Scientist: How does a small helical binder grip a surface that mixes greasy patches with charges of both signs? That is the problem posed by this helical site on a DNA-binding protein, where aromatic and aliphatic side chains lie among arginines and carboxylates.

The target sequence is: MNIVPLNYKGEPIRFNTDGWINATDIAKRFGKRLDHWLSNAETLEYVRALDEVYSGEPSKILHTRDSGYVKTSKARKDRGGGTWLHPKLSVAFARWCDPKFSVWCDLHIDSLLRGELTEQQKYEQACRIRDDRKSKASNGAREMARWRWDKPVIEANVEYWREQLQLTLDIAC

The starting 67-residue minibinder is: DEILERRLDMFERIVRKFSEAVERVLSDPDPEDREEALELYVSFYSEQFSHMARSLAAYLRARAAAQ

Here is the predicted structure of the unmutated complex.
């Protein structure tokens, strides 16, 4: 499972396993016409710019819906029906829907652009490091001495990420 | 501002604990163990400092926008 749900104003926003976002219901929540946005000249220019950045050549895209950044599924809604946007297009979509949503996303984008782990992932990583070192400590005298020496710092690292995750949850609620 | 106070308290604790961790490493007589511990501790604290600074800056910007 490669999807991390994000919350905005208490509402979950879902991504598929490749990071695509279902834009149909989101646009409706904001009273916006998704088909209008996908027809906008500005949207097409953004999509062409994305294509040029990643291809290294001038874009030949003529229509946003035929760009490879938009997919429409005719399946039922509970089976993935609707219009899906590529992750690279989703920020432009969010800015169009709601500037406050775009600002909220910008506050989290710094970590994503750097390839950094989320607070949850950092907490889980810290716990794995602690558990691995504690387990190795029963394997011999050197490993036990090293664990005893490092334990305060390893446990403080776990506590740091736990506190950060708790603070983020307190703010979100 | 309770959230700001919590963040500042956490930052102060991290600075103090890092100083204590460095002093522990420097007191270890075994140079190979000292090097291993230093790499581990610097890795942990550099990530914590970077994260805390970004989180604090983001919080202060959000507070300013709300006022």
């Amino acid at each position: 499972m490669n999807i991390v749900p994000l919350n905005y104003k208490g509402e979950p926003i879902r991504f598929n396993t490749d990071g695509w976002i279902n834009a149909t219901d989101i646009a409706k929540r904001f009273g916006k016409r998704l088909d209008h946005w996908l027809s906008n000249a500005e949207t097409l220019e953004y999509v062409r710019a994305l294509d040029e950045v990643y291809s290294g050549e001038p874009s030949k895209i003529l229509h946003t819906r035929d760009s490879g950044y938009v997919k429409t599924s005719k399946a039922r809604k509970d089976r993935g029906g609707g219009t899906w946007l590529h992750p690279k297009l989703s920020v432009a979509f969010a800015r169009w829907c709601d500037p406050k949503f775009s600002v909220w996303c910008d506050l989290h984008i710094d970590s994503l652009l750097r390839g950094e782990l989320t607070e949850q992932q950092k907490y889980e990583q810290a716990c794995r490091i602690r558990d691995d070192r504690k387990s190795k400590a029963s394997n011999g005298a050197r490993e036990m001495a090293r664990w005893r020496w490092d334990k305060p710092v390893i446990e403080a690292n776990v506590e740091y990420w736990r506190e950060q995750l708790q603070l983020t949850l307190d703010i979100a609620c | 501002d309770e959230i700001l106070e919590r963040r500042l308290d956490m930052f102060e604790r991290i600075v103090r604990k890092f100083s204590e961790a460095v002093e522990r490493v420097l007191s270890d007589p075994d140079p190979e163990d000292r090097e291993e511990a230093l790499e581990l501790y610097v890795s942990f604290y550099s990530e914590q400092f970077s994260h805390m600074a970004r989180s604090l800056a983001a919080y202060l910007r959000a507070r300013a926008a709300a006022q």

Colleague: Every structure and binding effect we discuss is computed, not measured. The binder lays two helices and their connecting loop against the site. Mutations are always in the binder, and residues numbered above 100 are the target's. Each candidate is compared with the reference, the best design so far.

Scientist: Take D33E+E47H+H51I+R54Y. D33 pairs with R142 and R146, E47 with K122, and R54 with E116, while H51 hydrogen-bonds to E119 and Y160. What is the verdict: tighter, looser or the same?

Colleague: Far looser, by prediction. No reliable bound arrangement emerges, so there are no new contacts to inspect. Removing several polar partnerships at once may be too costly.

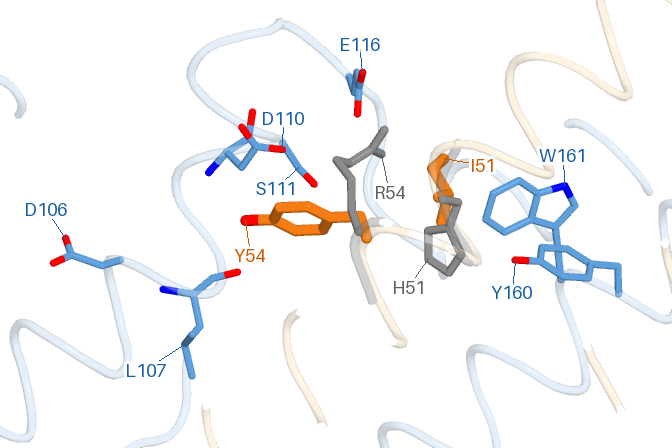
H51I and R54Y are overlaid on the reference pose near E116, Y160 and W161, with old side chains gray, new ones orange and target residues blue. Here and below, any dashes link polar atoms that lie close in one sampled model; the description keeps to bonds found in a majority of the models.

Scientist: In D33E+L40N+F44L+Q48I, D33 changes again. L40 rests against D150 and I154, F44 against I129, V153, I154 and N157, and Q48 hydrogen-bonds to N157. What is the impact?

Colleague: Predicted binding strength decreases. E33 keeps both salt bridges, but N40 only grazes R146, L44 no longer reaches I129 or I154, and I48 cannot hydrogen-bond through its side chain. Thinner hydrophobic coverage and the lost bond probably both matter.

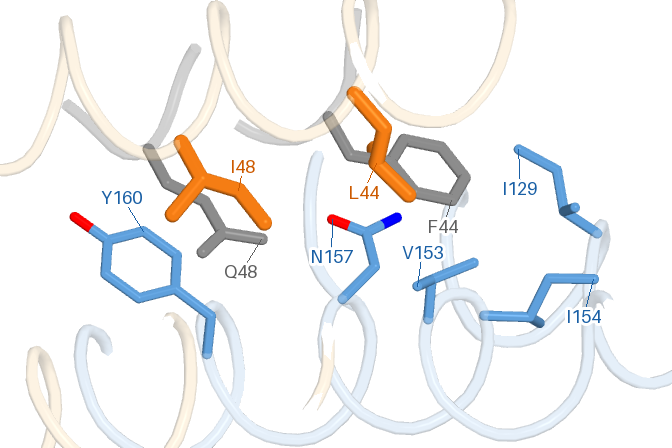
F44L and Q48I are shown with I129, V153, I154, N157 and Y160.

Scientist: R6 pairs with D170, both R6 and R7 lean on L167, and A37 just brushes R146 and D150. With R6I+R7M+A37V, would binding remain the same?

Colleague: No, it is expected to decrease. M7 still meets L167, but I6 loses the salt bridge. V37 presses against R146 and W149, while D28 and D33 lose their pairing with R146, so the added bulk may disturb that charged cluster.

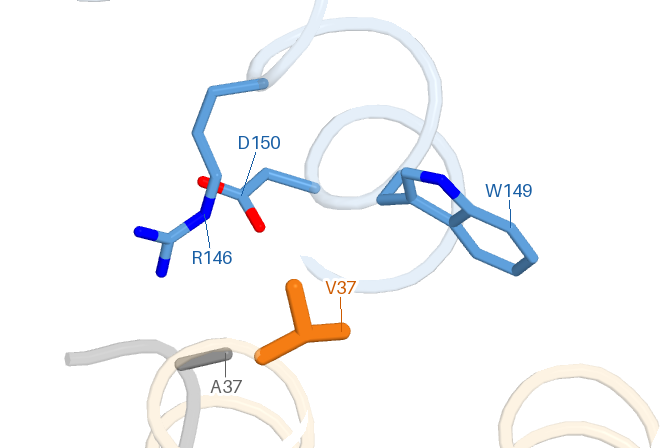
A37V is shown beside R146, W149 and D150.

Scientist: Consider M10L+V15G+Q48L. M10 lies against E163, V15 has no lasting target contact, and Q48 bonds to N157 and Y160. Does this damage binding?

Colleague: It does, severely, in the model. L10 adds contact with Y160, and L48 sits against Y160 and W161 without the glutamine's hydrogen bonds. Glycine may also destabilize the first helix, a cost that target contacts would not reveal.

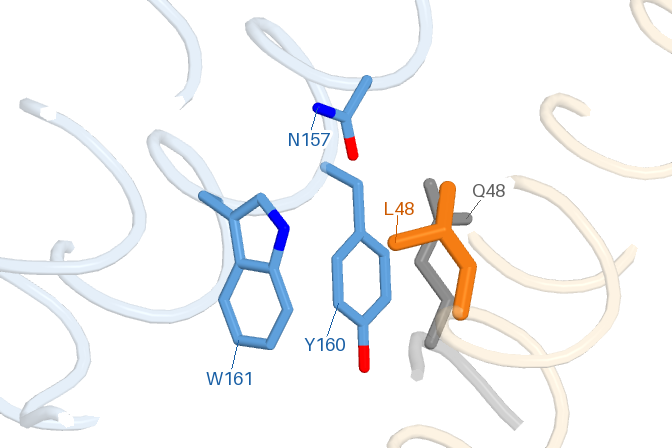
Q48L is shown with N157, Y160 and W161.

Scientist: I3 touches I171, R7 touches L167, E36 pairs with R142, and Q48 bonds to N157. Is I3M+R7D+E36F+Q48E tighter, looser or the same?

Colleague: The prediction is much looser, with no dependable pose. Plausibly it hurts to lose a salt bridge while putting carboxylates beside L167 and Y160, but the causes cannot be separated.

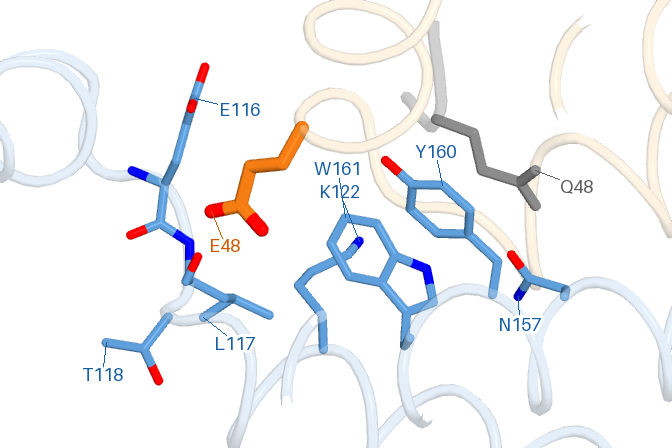
Q48E is overlaid on the reference pose near K122, N157, Y160 and W161.

Scientist: What is the impact of R7L+R24L+E36W+Y41F? R7 meets L167 and E36 pairs with R142. R24 and Y41 hydrogen-bond to the W149 backbone, and Y41 also to D150.

Colleague: Computed binding strength falls sharply, and the binder finds no convincing placement. Every replacement is more hydrophobic, which probably leaves polar target groups without partners.

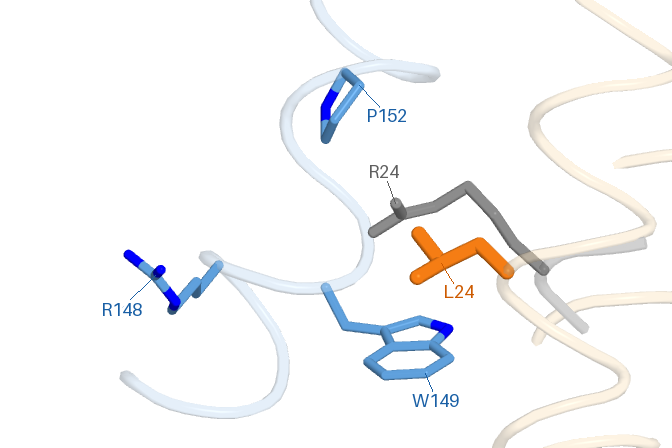
R24L is overlaid on the reference pose near R148, W149 and P152.

Scientist: In the loop, D28 pairs with R146 and touches W149. D30 and S50 make no consistent contact, and M52 rests on Y160 with a backbone hydrogen bond. Would D28E+D30S+S50R+M52S leave binding the same?

Colleague: No, predicted binding increases, and this becomes the reference. S52 keeps the backbone bond and adds a side-chain bond to Y160, although H51 loses its own. E28 stays on W149 but gives up R146, which E36 picks up, and Y45 gains contact with V153. S30 and R50 remain off the target. A small hydroxyl may suit the tyrosine's edge, though no mutation is isolated.

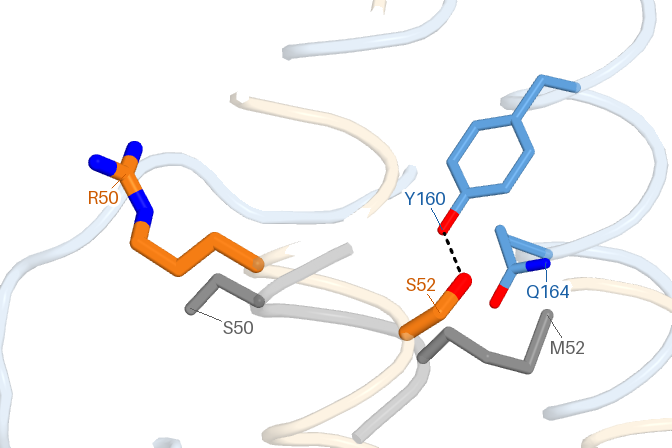
M52S and S50R are shown with Y160 and Q164.

Scientist: R7 leans on L167, R54 pairs with E116, and S55 scarcely reaches E119 and Q164. Does R7M+R54E+S55K damage binding?

Colleague: It doesn't; modelled binding improves, and these mutations carry forward into the new reference. K55 forms a salt bridge with E119, hydrogen-bonds to T168 and to both the side chain and backbone of Q164, and lies along L167. Lysine seems well matched, with a greasy stem and a charged tip. M7 retains L167, E54 makes no lasting contact, and Y59 now meets I171. The gain belongs to the set, as R7M also appeared in a weaker candidate.

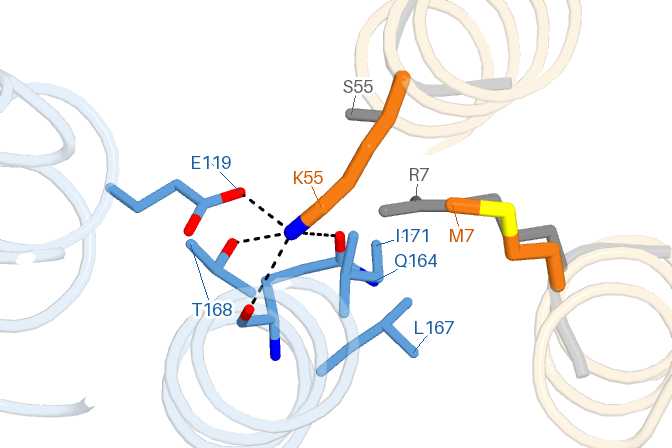
S55K and R7M are shown with E119, Q164, L167, T168 and I171.

Scientist: What is the verdict on M10I+D33F+L40R? M10 covers Y160 and E163, D33 pairs with R142, and L40 touches D150 and I154.

Colleague: Looser, as computed. I10 keeps only Y160, and F33 trades the salt bridge for contact with W149. R40 pairs with D150 but sits close to R133 and R146, so repulsion may outweigh that new pairing.

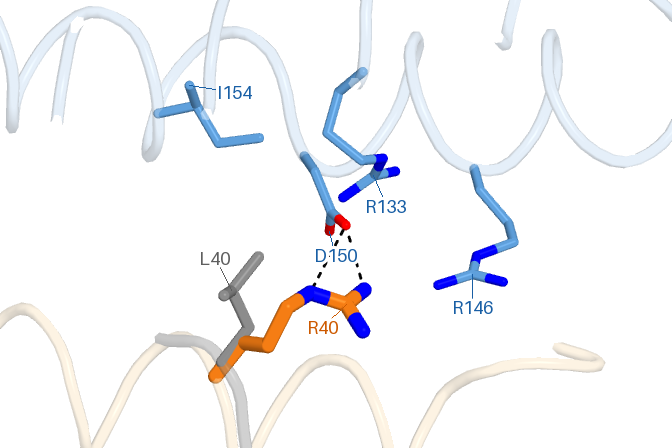
L40R is shown among R133, R146, D150 and I154.

Scientist: A21 grazes V153, S52 bonds to Y160, and K55 links E119, Q164 and T168. How does A21Y+S52H+K55W affect binding strength?

Colleague: It is predicted to drop steeply. Y21 bonds to D150, H52 to Y160 and Q164, and W55 spreads over L167 and I171. Yet the E119 salt bridge is gone, the pose shifts, and Y41 loses its bond to D150. The larger rings may be accommodated only by displacing the binder.

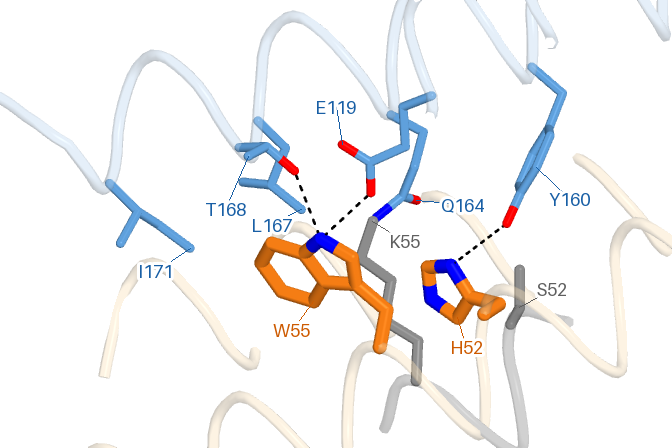
K55W and S52H are shown with E119, Y160, Q164, L167, T168 and I171.

Scientist: M10 covers Y160 and E163, F44 meets I129, I154 and N157, and Q48 bonds to N157. With M10L+F44I+Q48T, would binding stay the same?

Colleague: No, it decreases in the prediction. L10 adds Q164, but I44 touches only V153 and N157, and T48 loses the N157 bond. Both of those replacements are probably too short to do the original jobs.

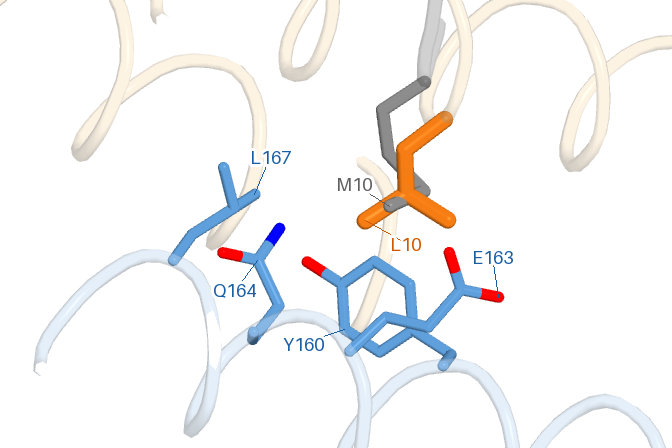
M10L is shown with Y160, E163, Q164 and L167.

Scientist: R6 pairs with D170, E28 touches W149, and Y41 bonds to W149 and D150 while resting on V153. Is R6I+E28V+Y41W damaging?

Colleague: It isn't; predicted binding is about level, and the reference stands. V28 stays on W149, whereas I6 and W41 only skim L167 and V153. The contacts don't fully explain this tolerance. New packing by I14 on Y160 and F18 on V153 may compensate, or the lost polar bonds may be worth little.

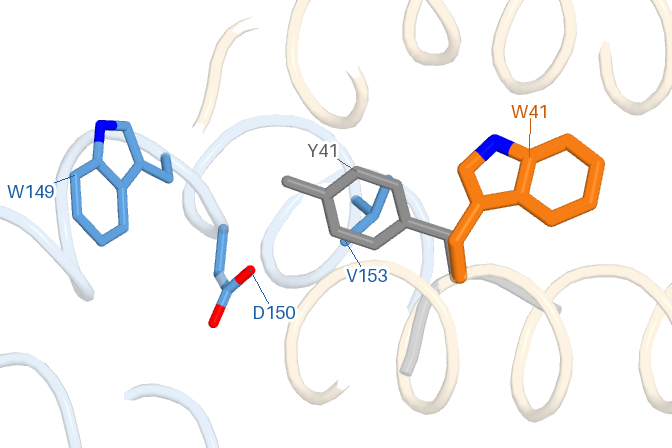
Y41W is shown with W149, D150 and V153.

Scientist: R13 pairs with E163, R24 touches P152, E28 touches W149, and K55 pairs with E119. Is R13H+R24F+E28L+K55H tighter, looser or the same?

Colleague: Far looser, in the model. F24 and L28 both meet W149, but H13 disengages. H55 hydrogen-bonds to E119, Q164 and T168, yet histidine is mostly neutral, and losing the salt bridges at 13 and 55 is a likely cost.

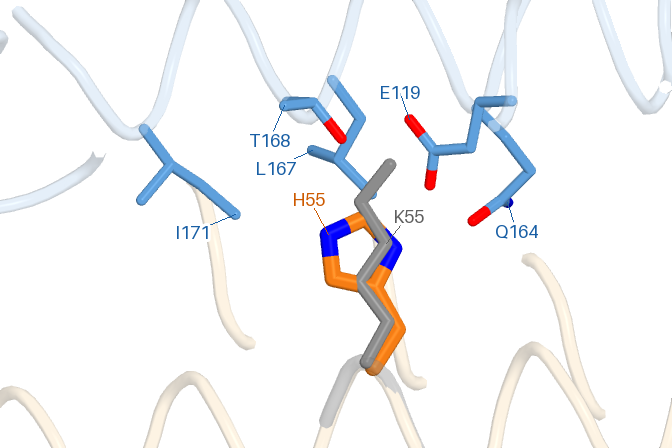
K55H is shown with E119, Q164, L167, T168 and I171, with the old binder overlaid on the new pose.

Scientist: What is the impact of E47S+Q48I+K55N? E47 pairs with K122 and touches W161, Q48 bonds to N157 and Y160, and K55 links E119, Q164 and T168.

Colleague: Expected binding strength decreases greatly. S47 and N55 hardly reach K122 and Q164, and I48 offers packing without hydrogen bonds. S52 also loses its side-chain bond to Y160. Much of the second helix's polar attachment seems to come undone.

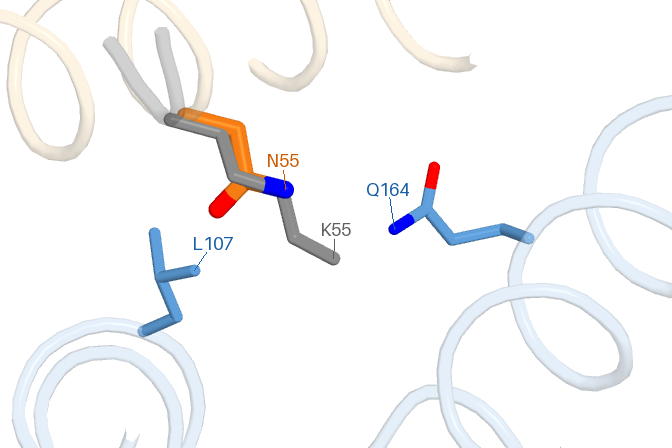
K55N is shown with L107 and Q164, with the old binder overlaid on the new pose.

Scientist: E28 touches W149, A37 brushes R146, W149 and D150, and K55 holds that same network. Would E28S+A37P+K55N leave binding unchanged?

Colleague: No, the computed decrease is large. S28 keeps W149 and P37 meets R146, but D33 loses R142, and N55 retains only a bond to Q164. Asparagine is short and uncharged, and proline may distort the second helix.

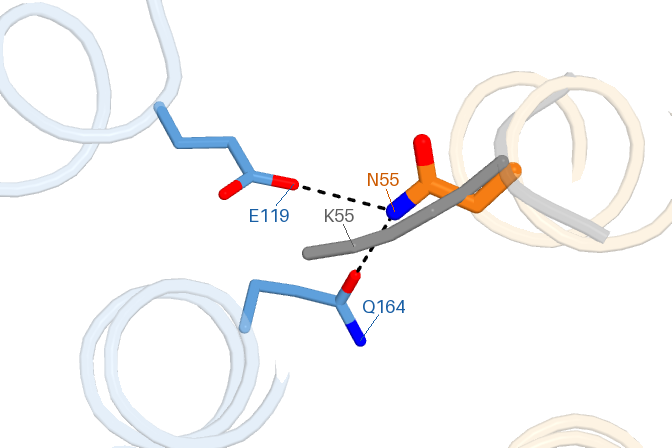
K55N is shown with E119 and Q164, with the old binder overlaid on the new pose.

Scientist: E47 pairs with K122, Q48 bonds to N157, and H51 bonds to E119 while nestling against Y160, W161 and Q164. Does E47L+Q48P+H51Q damage binding?

Colleague: It does, heavily, by prediction, and no trustworthy pose remains. A mid-helix proline lacks the backbone NH that a helix needs, so it may disrupt this stretch, on top of the lost salt bridge.

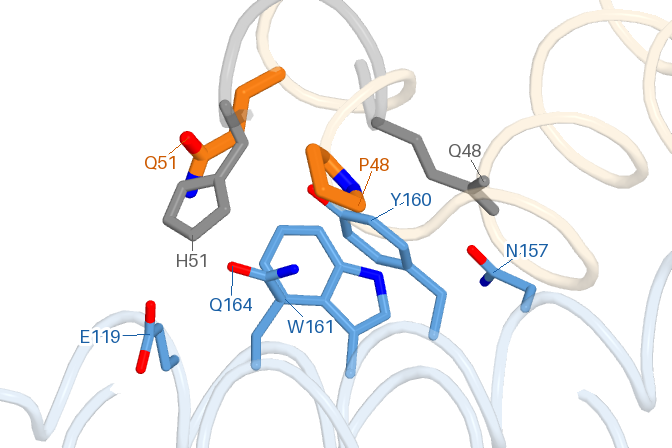
H51Q and Q48P are overlaid on the reference pose near E119, N157, Y160, W161 and Q164.

Scientist: L40 and F44 share I154, F44 also reaches I129, and K55 pairs with E119 and lies along L167. What is the verdict on L40Y+F44I+K55Q?

Colleague: Much looser, as modelled. Y40 keeps I154, but I44 loses both it and I129. Q55 hydrogen-bonds to E119, Q164 and T168 without the charge or the L167 contact, which suggests that hydrogen bonds alone may not replace lysine.

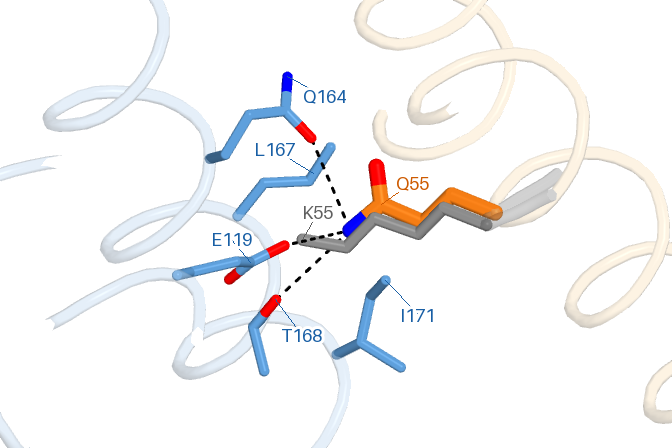
K55Q is shown with E119, Q164, L167, T168 and I171.

Scientist: Which design comes out best overall?

Colleague: The one carrying R7M+D28E+D30S+S50R+M52S+R54E+S55K. It is predicted to bind far better than the start, with a confidently modelled interface.

Its sequence is: DEILERMLDMFERIVRKFSEAVERVLSEPSPEDREEALELYVSFYSEQFRHSAEKLAAYLRARAAAQ

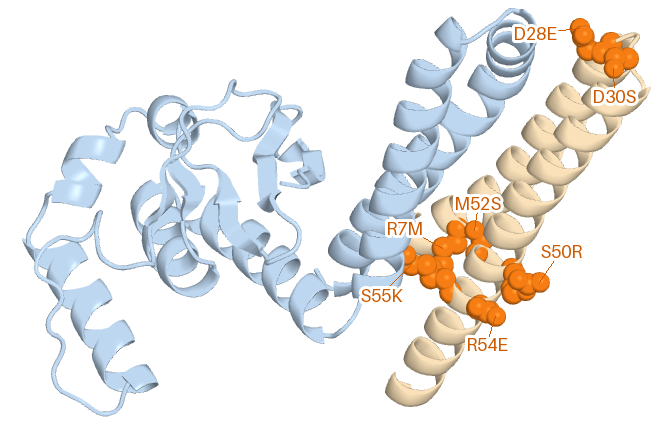
The whole final complex is shown with the target pale blue, the binder pale orange and side chains that differ from the start as orange spheres.

Scientist: So what does this target want from a binder?

Colleague: Since mutations came in groups, the case for each position is an inference. The predictions favor a second helix that combines hydrophobic packing with well-placed polar groups. L40 and an aromatic F44 cover the patch around I129 and I154. Q48 supplies an amide for N157, H51 sits between E119 and the target's aromatic rings, and S52 offers Y160 a hydroxyl. Position 55 appears to need lysine's reach and positive charge. Every candidate replacing Q48 or K55 is predicted to bind less well.

Around that core, the predictions favor acids at 33 and 36 facing R142 and R146, an acid at 47 facing K122, and R13 facing E163, with nonpolar residues at 3, 7 and 10 along the target's helix from Y160 to I171. Positions 6, 28 and 41 look more forgiving. They disfavor proline or glycine within the helices, positive charge at 40, smaller side chains at 44, and trading the central polar network for hydrophobic bulk.